Student: What surface does this minibinder cover on its target, the nucleoside diphosphate kinase regulator from Alphaproteobacteria?

The target sequence is MARTSRPPVTIASDTLDRLERLAEGAMARNPDLADRLLTELARARVLPPERMPEDVAGIGSAVTFRDETTGREQTVVLAWPEDADIAAGRASVLTPIGVALIGLRAGARFPWDTRAGETRELTVLAVGRADPVTPAA

The starting binder is MEIEDLDPEEYELLEEIARVYQESIEVPGRDSELAKEYARRLASLAEEFERLLGISKQEANELIQDYIFDN

Co-folded model of the target and the binder:
């Protein structure tokens, strides 16, 4: 029985351990975010990196998504926290948007709660490589 | 450091960063001159945030992005 309608999550085996350590390290400072990341990792399908589909978001992926309420589209590049740079469009995987996007396939739809208390639906439109063909912001 | 720990000056800067970020995602074309201008503004504000809090770039970006995307 499906207890949620969350989209499938697929994570590369060579990054899983680091993602788990990041989530555990964040537990004291941001327990809600850490718990969300650990929950996603616990349900993830794990594949070796050479078998990861190109349309599944991983570290270094340029992920384009759309807010279905507003039609607004944006692209972020998922990054490890030490490589995050808001000015360059690199979103840390250890952020709410990073946790929501990591491991999702193009076409995935997921709910998103705004700070104003609205629930929106976001759709992953595209997943690409940030290098060499996808420019970082 | 947590967002709840920020004093009013720090918080105001964080809110300005979030506002500039929101404007930046409305800009068509990632390589446009306007997009580059927003990138420079965000970089400058983020550096100011680092200096104000006395924290590393990584820590500053974590706070900024946690605030921006915590919806």
């Amino acid at each position: 029985m499906a207890r949620t309608s969350r989209p499938p999550v697929t994570i590369a085996s060579d990054t899983l351990d680091r993602l788990e350590r990041l989530a555990e390290g964040a537990m004291a400072r941001n327990p809600d975010l850490a718990d969300r990341l650990l929950t996603e990792l616990a349900r993830a399908r794990v594949l070796p990196p050479e078998r990861m589909p190109e349309d599944v978001a991983g570290i270094g992926s340029a992920v384009t998504f759309r807010d279905e309420t507003t039609g607004r589209e944006q692209t972020v590049v998922l990054a490890w926290p030490e490589d995050a740079d808001i000015a360059a469009g690199r979103a840390s995987v250890l952020t709410p948007i990073g946790v929501a996007l990591i491991g999702l396939r193009a076409g995935a739809r997921f709910p998103w709660d705004t700070r104003a208390g609205e629930t929106r639906e976001l759709t992953v439109l595209a997943v690409g490589r940030a290098d060499p063909v996808t420019p970082a912001a | 450091m947590e967002i709840e720990d920020l004093d009013p000056e720090e918080y105001e800067l964080l809110e300005e960063i979030a506002r500039v970020y929101q404007e930046s995602i409305e800009v068509p074309g990632r390589d446009s001159e306007l997009a580059k201008e927003y990138a420079r503004r965000l970089a400058s504000l983020a550096e100011e945030f680092e200096r104000l809090l006395g924290i590393s770039k990584q820590e500053a970006n974590e706070l900024i992005q946690d605030y921006i995307f915590d919806n």

Tutor: It covers a patch of strands, loops and short helices. Its first helix lies by the target's R72 and Q74, and its third runs past P81, I86 and I97. All structures and outcomes here are computed, and none is measured.

Student: Is binder change E26W an improvement over the starting design?

Tutor: No, it's a predicted step backward. E26 forms a salt bridge with the target's R72, and with tryptophan the binder has no reliable placement. A bulky ring may fit poorly here.

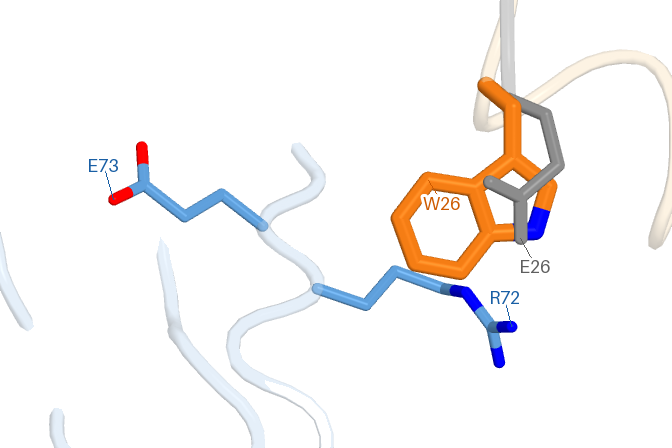
E26W near target R72 and E73, overlaid on the earlier pose, with the old side chain gray, the new one orange and target residues blue. Dashes in these pictures mark polar contacts in a single prediction; the text goes by what most predictions agree on, which may be fewer bonds.

Student: Is binding preserved with F69I?

Tutor: No, it's predicted to drop. The phenylalanine rests against the target's I97, whereas isoleucine only grazes P96. Binder I25 and N61 also lose contact with target R72 and A84, respectively. The shorter, branched side chain probably lacks the ring's reach.

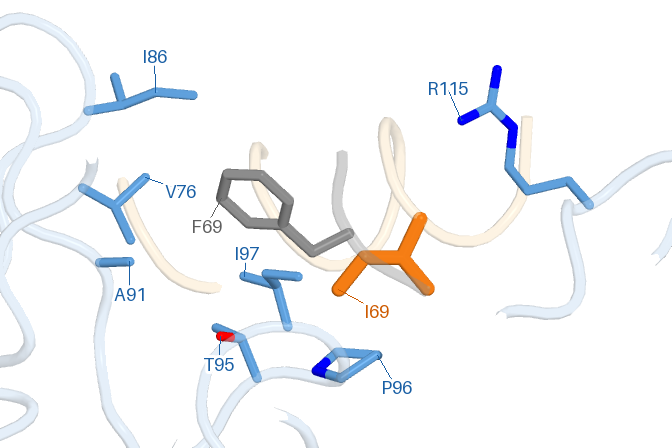
F69I with target residues including P96 and I97.

Student: Will M1D, N61F, D66F and I68F let the binder engage more strongly?

Tutor: No, far less strongly in the prediction, with no dependable pose. Originally, N61 hydrogen-bonds to the target's I86 backbone and I68 leans on I86, while M1 and D66 make little contact. The added rings could crowd the third helix's face, but no single change can be blamed.

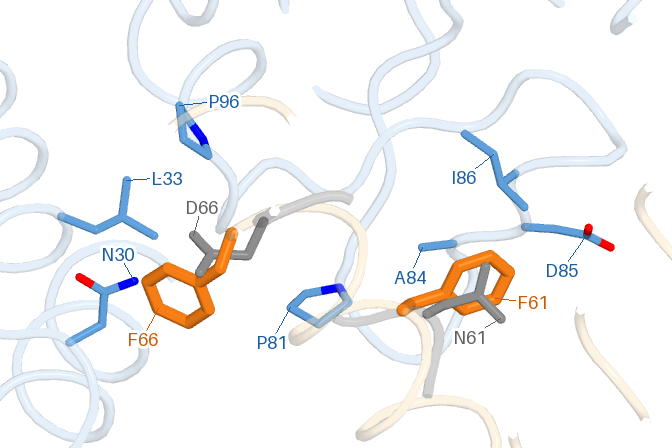
N61F and D66F overlaid on the earlier pose, near target D85, I86 and P96.

Student: Good or bad for binding: E2L, Y21F, I64V and D70V?

Tutor: Bad, by prediction. V70 gains nonpolar contacts with the target's F65, W112 and L122, and a backbone hydrogen bond to W112. Both F21 and V64 still touch target I86, but F21 lacks the hydroxyl that bonded to Q74. Binder N61 loses its bond to the I86 backbone, and position 2 its faint contact with R29. These losses may outweigh the gains.

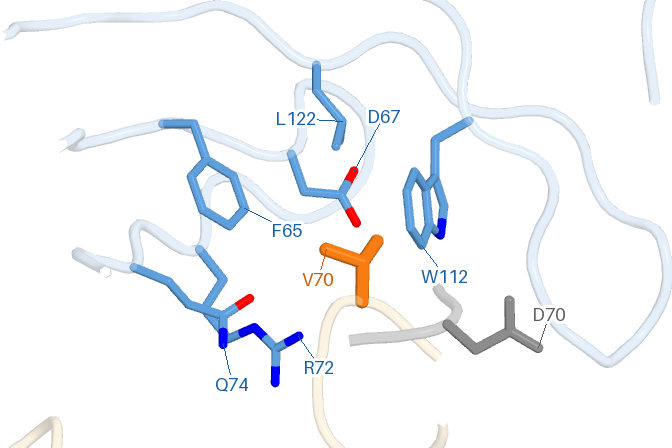
D70V near target F65, W112 and L122, with the old binder overlaid on the new pose.

Student: Would E26R, N61R, Q65R and D70T give me a better binder?

Tutor: No, a far worse one is predicted, without a trustworthy pose. Arginines replace the partner of the target's R72 and the side chains bonding to its backbone at I86, R90 and S92. Extra bulk and positive charge near the target's own arginines are plausible causes.

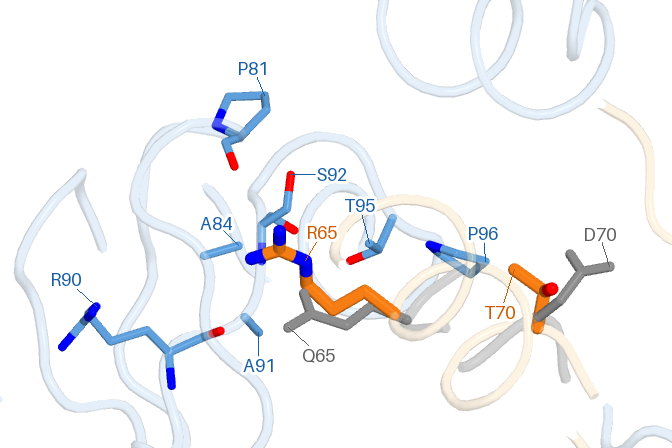
Q65R and D70T overlaid on the earlier pose, near target R90, S92 and P96.

Student: How does E26Q compare with the running best, still the starting design?

Tutor: It probably matches it in modelled binding, and is not kept. The salt bridge disappears, while binder Q22 settles against target R72. The charge at 26 therefore seems dispensable here, and the trouble with tryptophan likely goes beyond losing it.

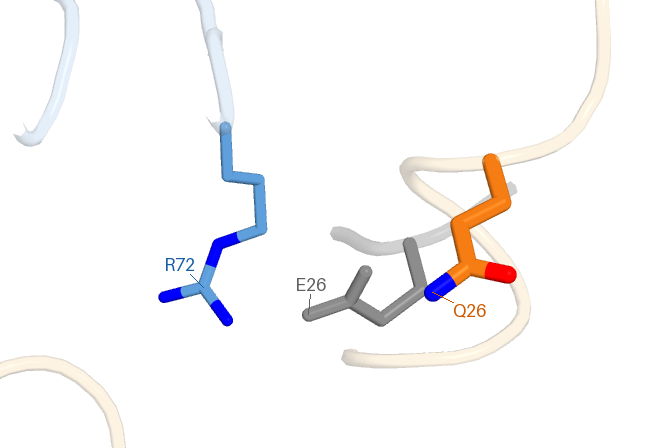
E26Q beside target R72.

Student: Are E2N, R30K, F69Y and N71Q an improvement?

Tutor: No, they're predicted to be on par, so they aren't kept. Y69 retains the target's I97 and adds I86 and A91, and Q71 moves closer against R115. Positions 2 and 30 remain peripheral. Another aromatic ring seems tolerable at 69, though added contacts bring no net gain.

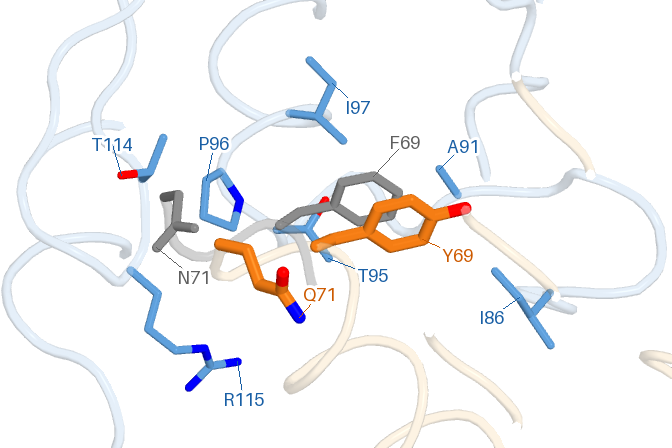
F69Y and N71Q near target I86, A91, I97 and R115.

Student: Is binding preserved with N61Q?

Tutor: Preserved and greatly improved, in the prediction, so this becomes the running best. Like asparagine, glutamine touches the target's A84 and D85 and bonds to the I86 backbone. Elsewhere, binder F69 gains target I86 and binder Q22 gains R72. The longer amide may let the helix sit better, but the contacts hardly explain so large a gain.

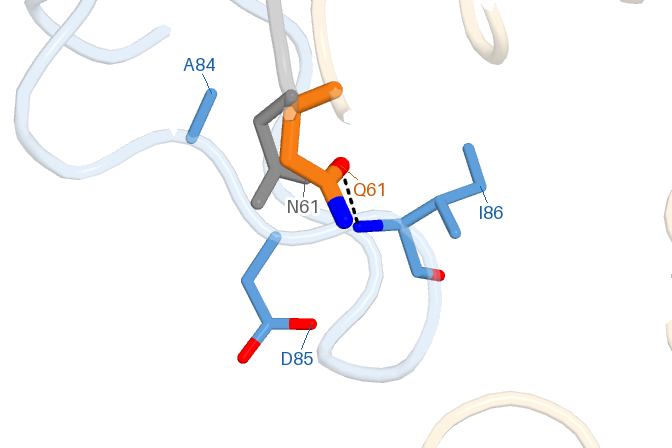
N61Q with target A84, D85 and I86.

Student: Will P28Q, Q58F, D66L and N71Q let it engage more strongly?

Tutor: Yes, more strongly by prediction, and all are carried forward. Q28 adds a hydrogen bond to the target's T75 backbone, and F58 covers E82 as well as P81. L66 trades a salt bridge and backbone bond with R115 for contact with T95, while Q71 stays marginal. Binder F69 gains a backbone-to-backbone bond with target I97, although binder K57 loses its salt bridge to D85. Closer packing may repay the lost charge pairs, but the credit is shared.

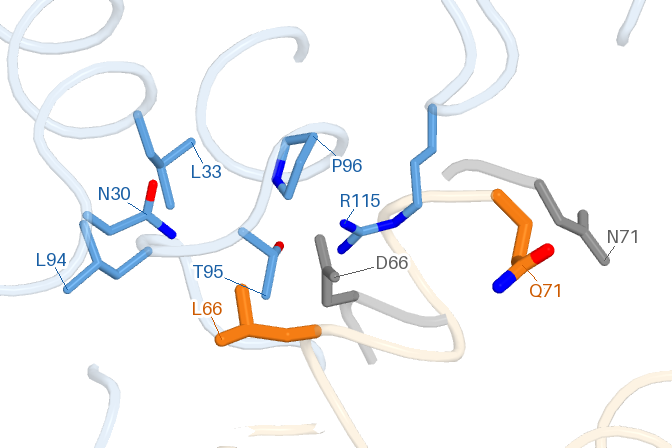
D66L and N71Q near target T95, P96 and R115.

Student: Good or bad: Q22N?

Tutor: Neither, in the model, so Q22 stays. In the running best it hydrogen-bonds to the target's R72, while the shorter asparagine simply rests against it. That bond apparently matters little.

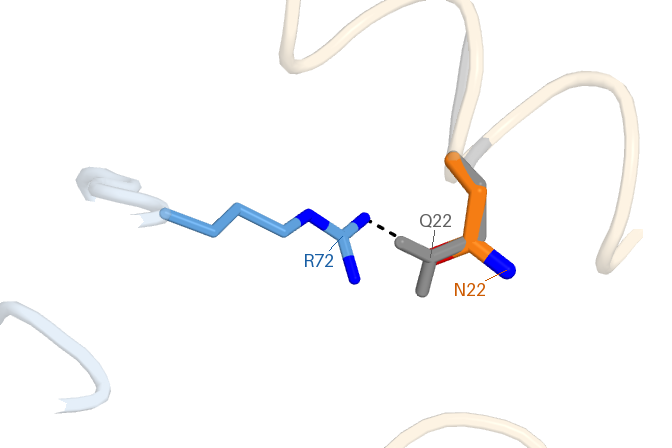
Q22N beside target R72.

Student: Would I25F, E26D, I64L and L66Q give me a better binder?

Tutor: No, a much worse one is expected. F25 and L64 keep their respective target partners, Q74 and I86. However, D26 loses the salt bridge to R72 and Q66 leaves T95. Aspartate may be too short and glutamine too polar, though their effects can't be separated.

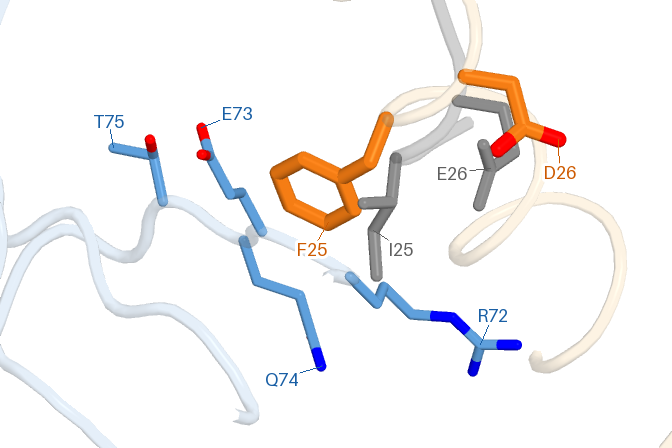
I25F and E26D along target R72 to T75.

Student: How does I64E compare with the running best?

Tutor: It probably underperforms in modelled binding. Isoleucine sits against the target's I86, which glutamate scarcely reaches, and binder Q65 picks up that contact. A carboxylate is presumably a poor neighbour for this nonpolar side chain.

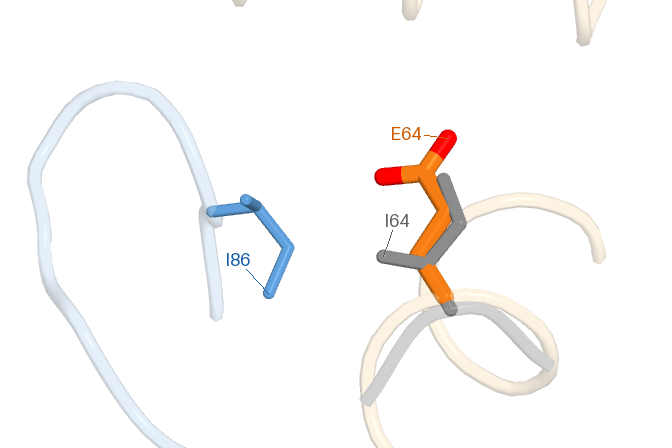
I64E beside target I86.

Student: Is L66V an improvement?

Tutor: No, a predicted step backward. Valine loses leucine's contact with the target's T95. Binder F69 also loses T95 and its backbone bond to I97, and binder Q65 leaves A84. Leucine's length and greater helix preference may help seat this whole stretch.

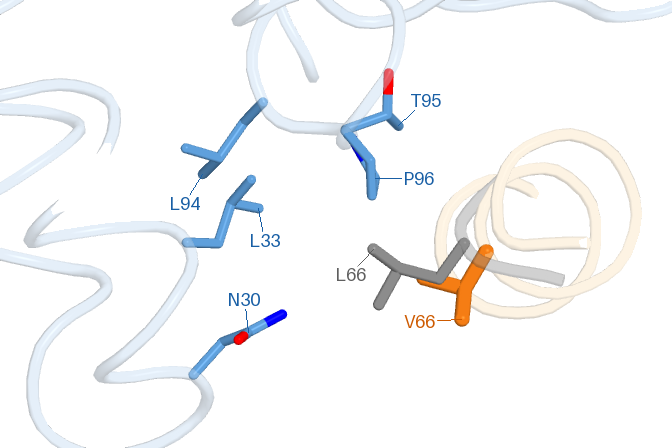
L66V near target L94, T95 and P96.

Student: Is binding preserved with E4R, E26G, F58Q and Q65E?

Tutor: No, it's predicted to fall sharply. Position 4 stays clear of the target, G26 loses R72, and Q58 keeps P81 but not E82. E65 bonds to the S92 backbone but no longer to R90's, perhaps because glutamate lacks the amide's hydrogen donor. Binder F69's backbone bond to target I97 also goes, and any of these losses may contribute.

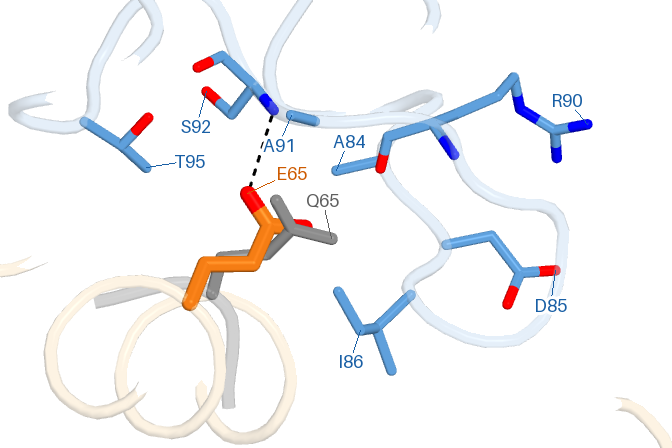
Q65E with target residues including R90, A91 and S92.

Student: Will M1R, E2M, I25V and I68V let it engage more strongly?

Tutor: Yes, the prediction is stronger binding, and this candidate becomes the running best. V25 touches the target's R72 as well as Q74, and V68 still meets I86. R1 keeps the backbone bond to target R29, while M2 gives up a salt bridge to it. Smaller side chains might let the helices sit closer, but the contacts offer no clear explanation.

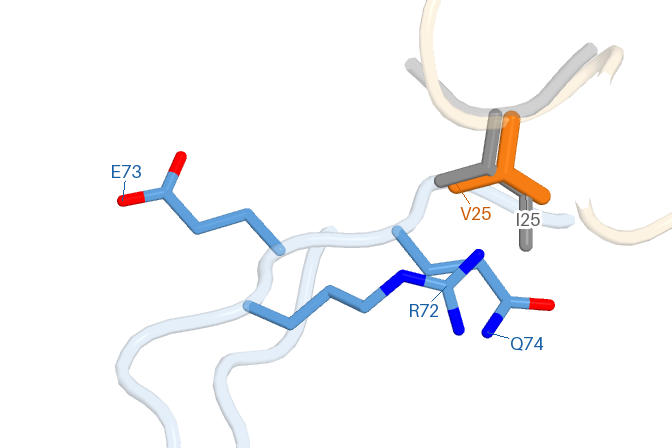
I25V near target R72, E73 and Q74.

Student: Good or bad: E26R, A39L, Q65E and F69A?

Tutor: Very bad, by prediction, and the binder shifts position. F69 nestles among the target's V76, I86, A91, T95 and I97, whereas alanine touches only P96. R26 loses the salt bridge to R72, and E65 the bond to the R90 backbone. L39 makes firmer contact with A87, apparently too little to compensate.

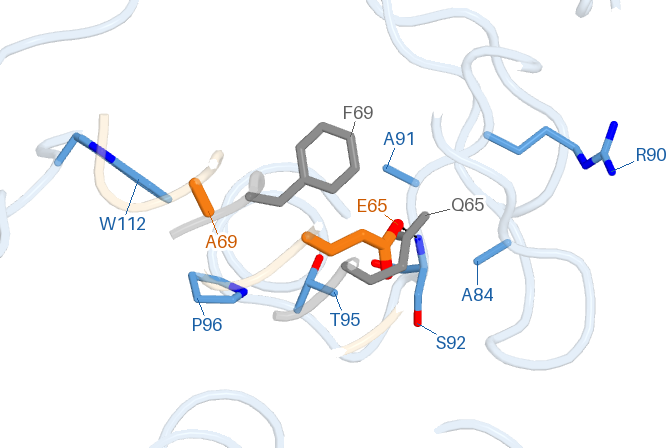
Q65E and F69A near target R90, S92, T95 and P96.

Student: Would E26Y, Y67D, F69L and D70E give me a better binder?

Tutor: No, a worse one is predicted. D67 turns tyrosine's contact with the target's R115 into a salt bridge, but Y26 loses R72 and E70 leaves P96. L69 keeps I86, A91 and I97 while losing V76, T95 and the backbone bond to I97. Leucine may fill this site less fully, though it isn't changed alone.

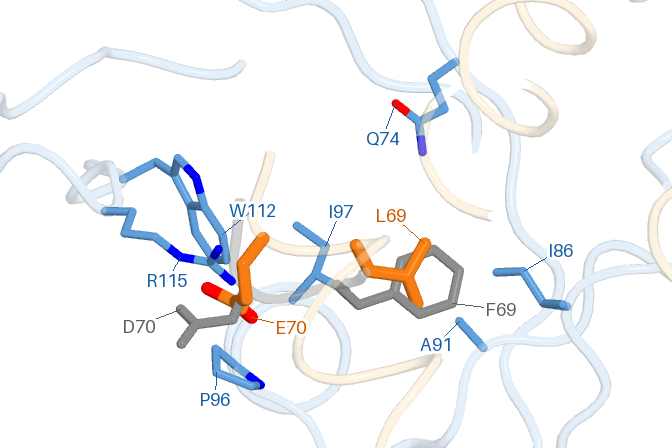
F69L and D70E near target I86, I97, W112 and R115.

Student: Which design comes out best, and what does this target want?

Tutor: The best carries M1R, E2M, I25V, P28Q, Q58F, N61Q, D66L, I68V and N71Q. It has a confidently modelled interface and is predicted to bind far better than the start.

Its sequence is RMIEDLDPEEYELLEEIARVYQESVEVQGRDSELAKEYARRLASLAEEFERLLGISKFEAQELIQLYVFDQ

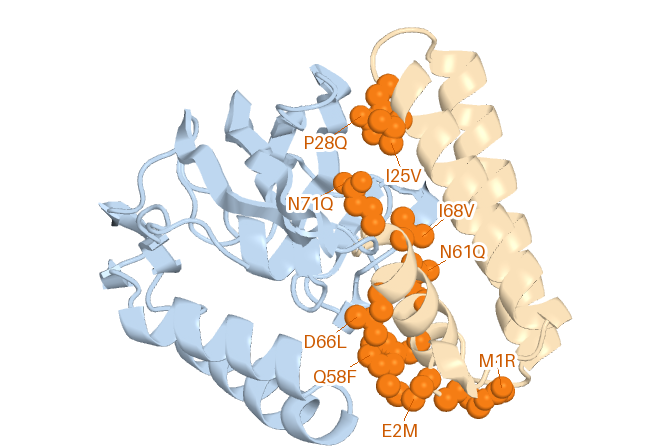
The final complex, with the target pale blue, the binder pale orange and side chains that differ from the start as orange spheres.

Tutor: The predictions favor a third helix that combines nonpolar packing with amides bonding to the target's backbone. Binder position 61 prefers glutamine to asparagine, the clearest single gain. Q65 bonds to the target's R90 and S92 backbone, and is replaced only in groups that fare poorly. Nonpolar binder residues at 64 and 68 cover target I86, leucine at 66 reaches T95, and an aromatic ring at 69 fills the site beside I97.

Around the target's R72 and Q74, the favored binder has Y21, a compact V25 and E26, where glutamine also serves in the starting design. Q28 and F58 extend the interface to target T75 and P81, although, like V25, they arrive only in groups.

The predictions argue against tryptophan at binder position 26, glutamate at 64, valine at 66 and isoleucine at 69, and against adding several rings or arginines across the binding face at once.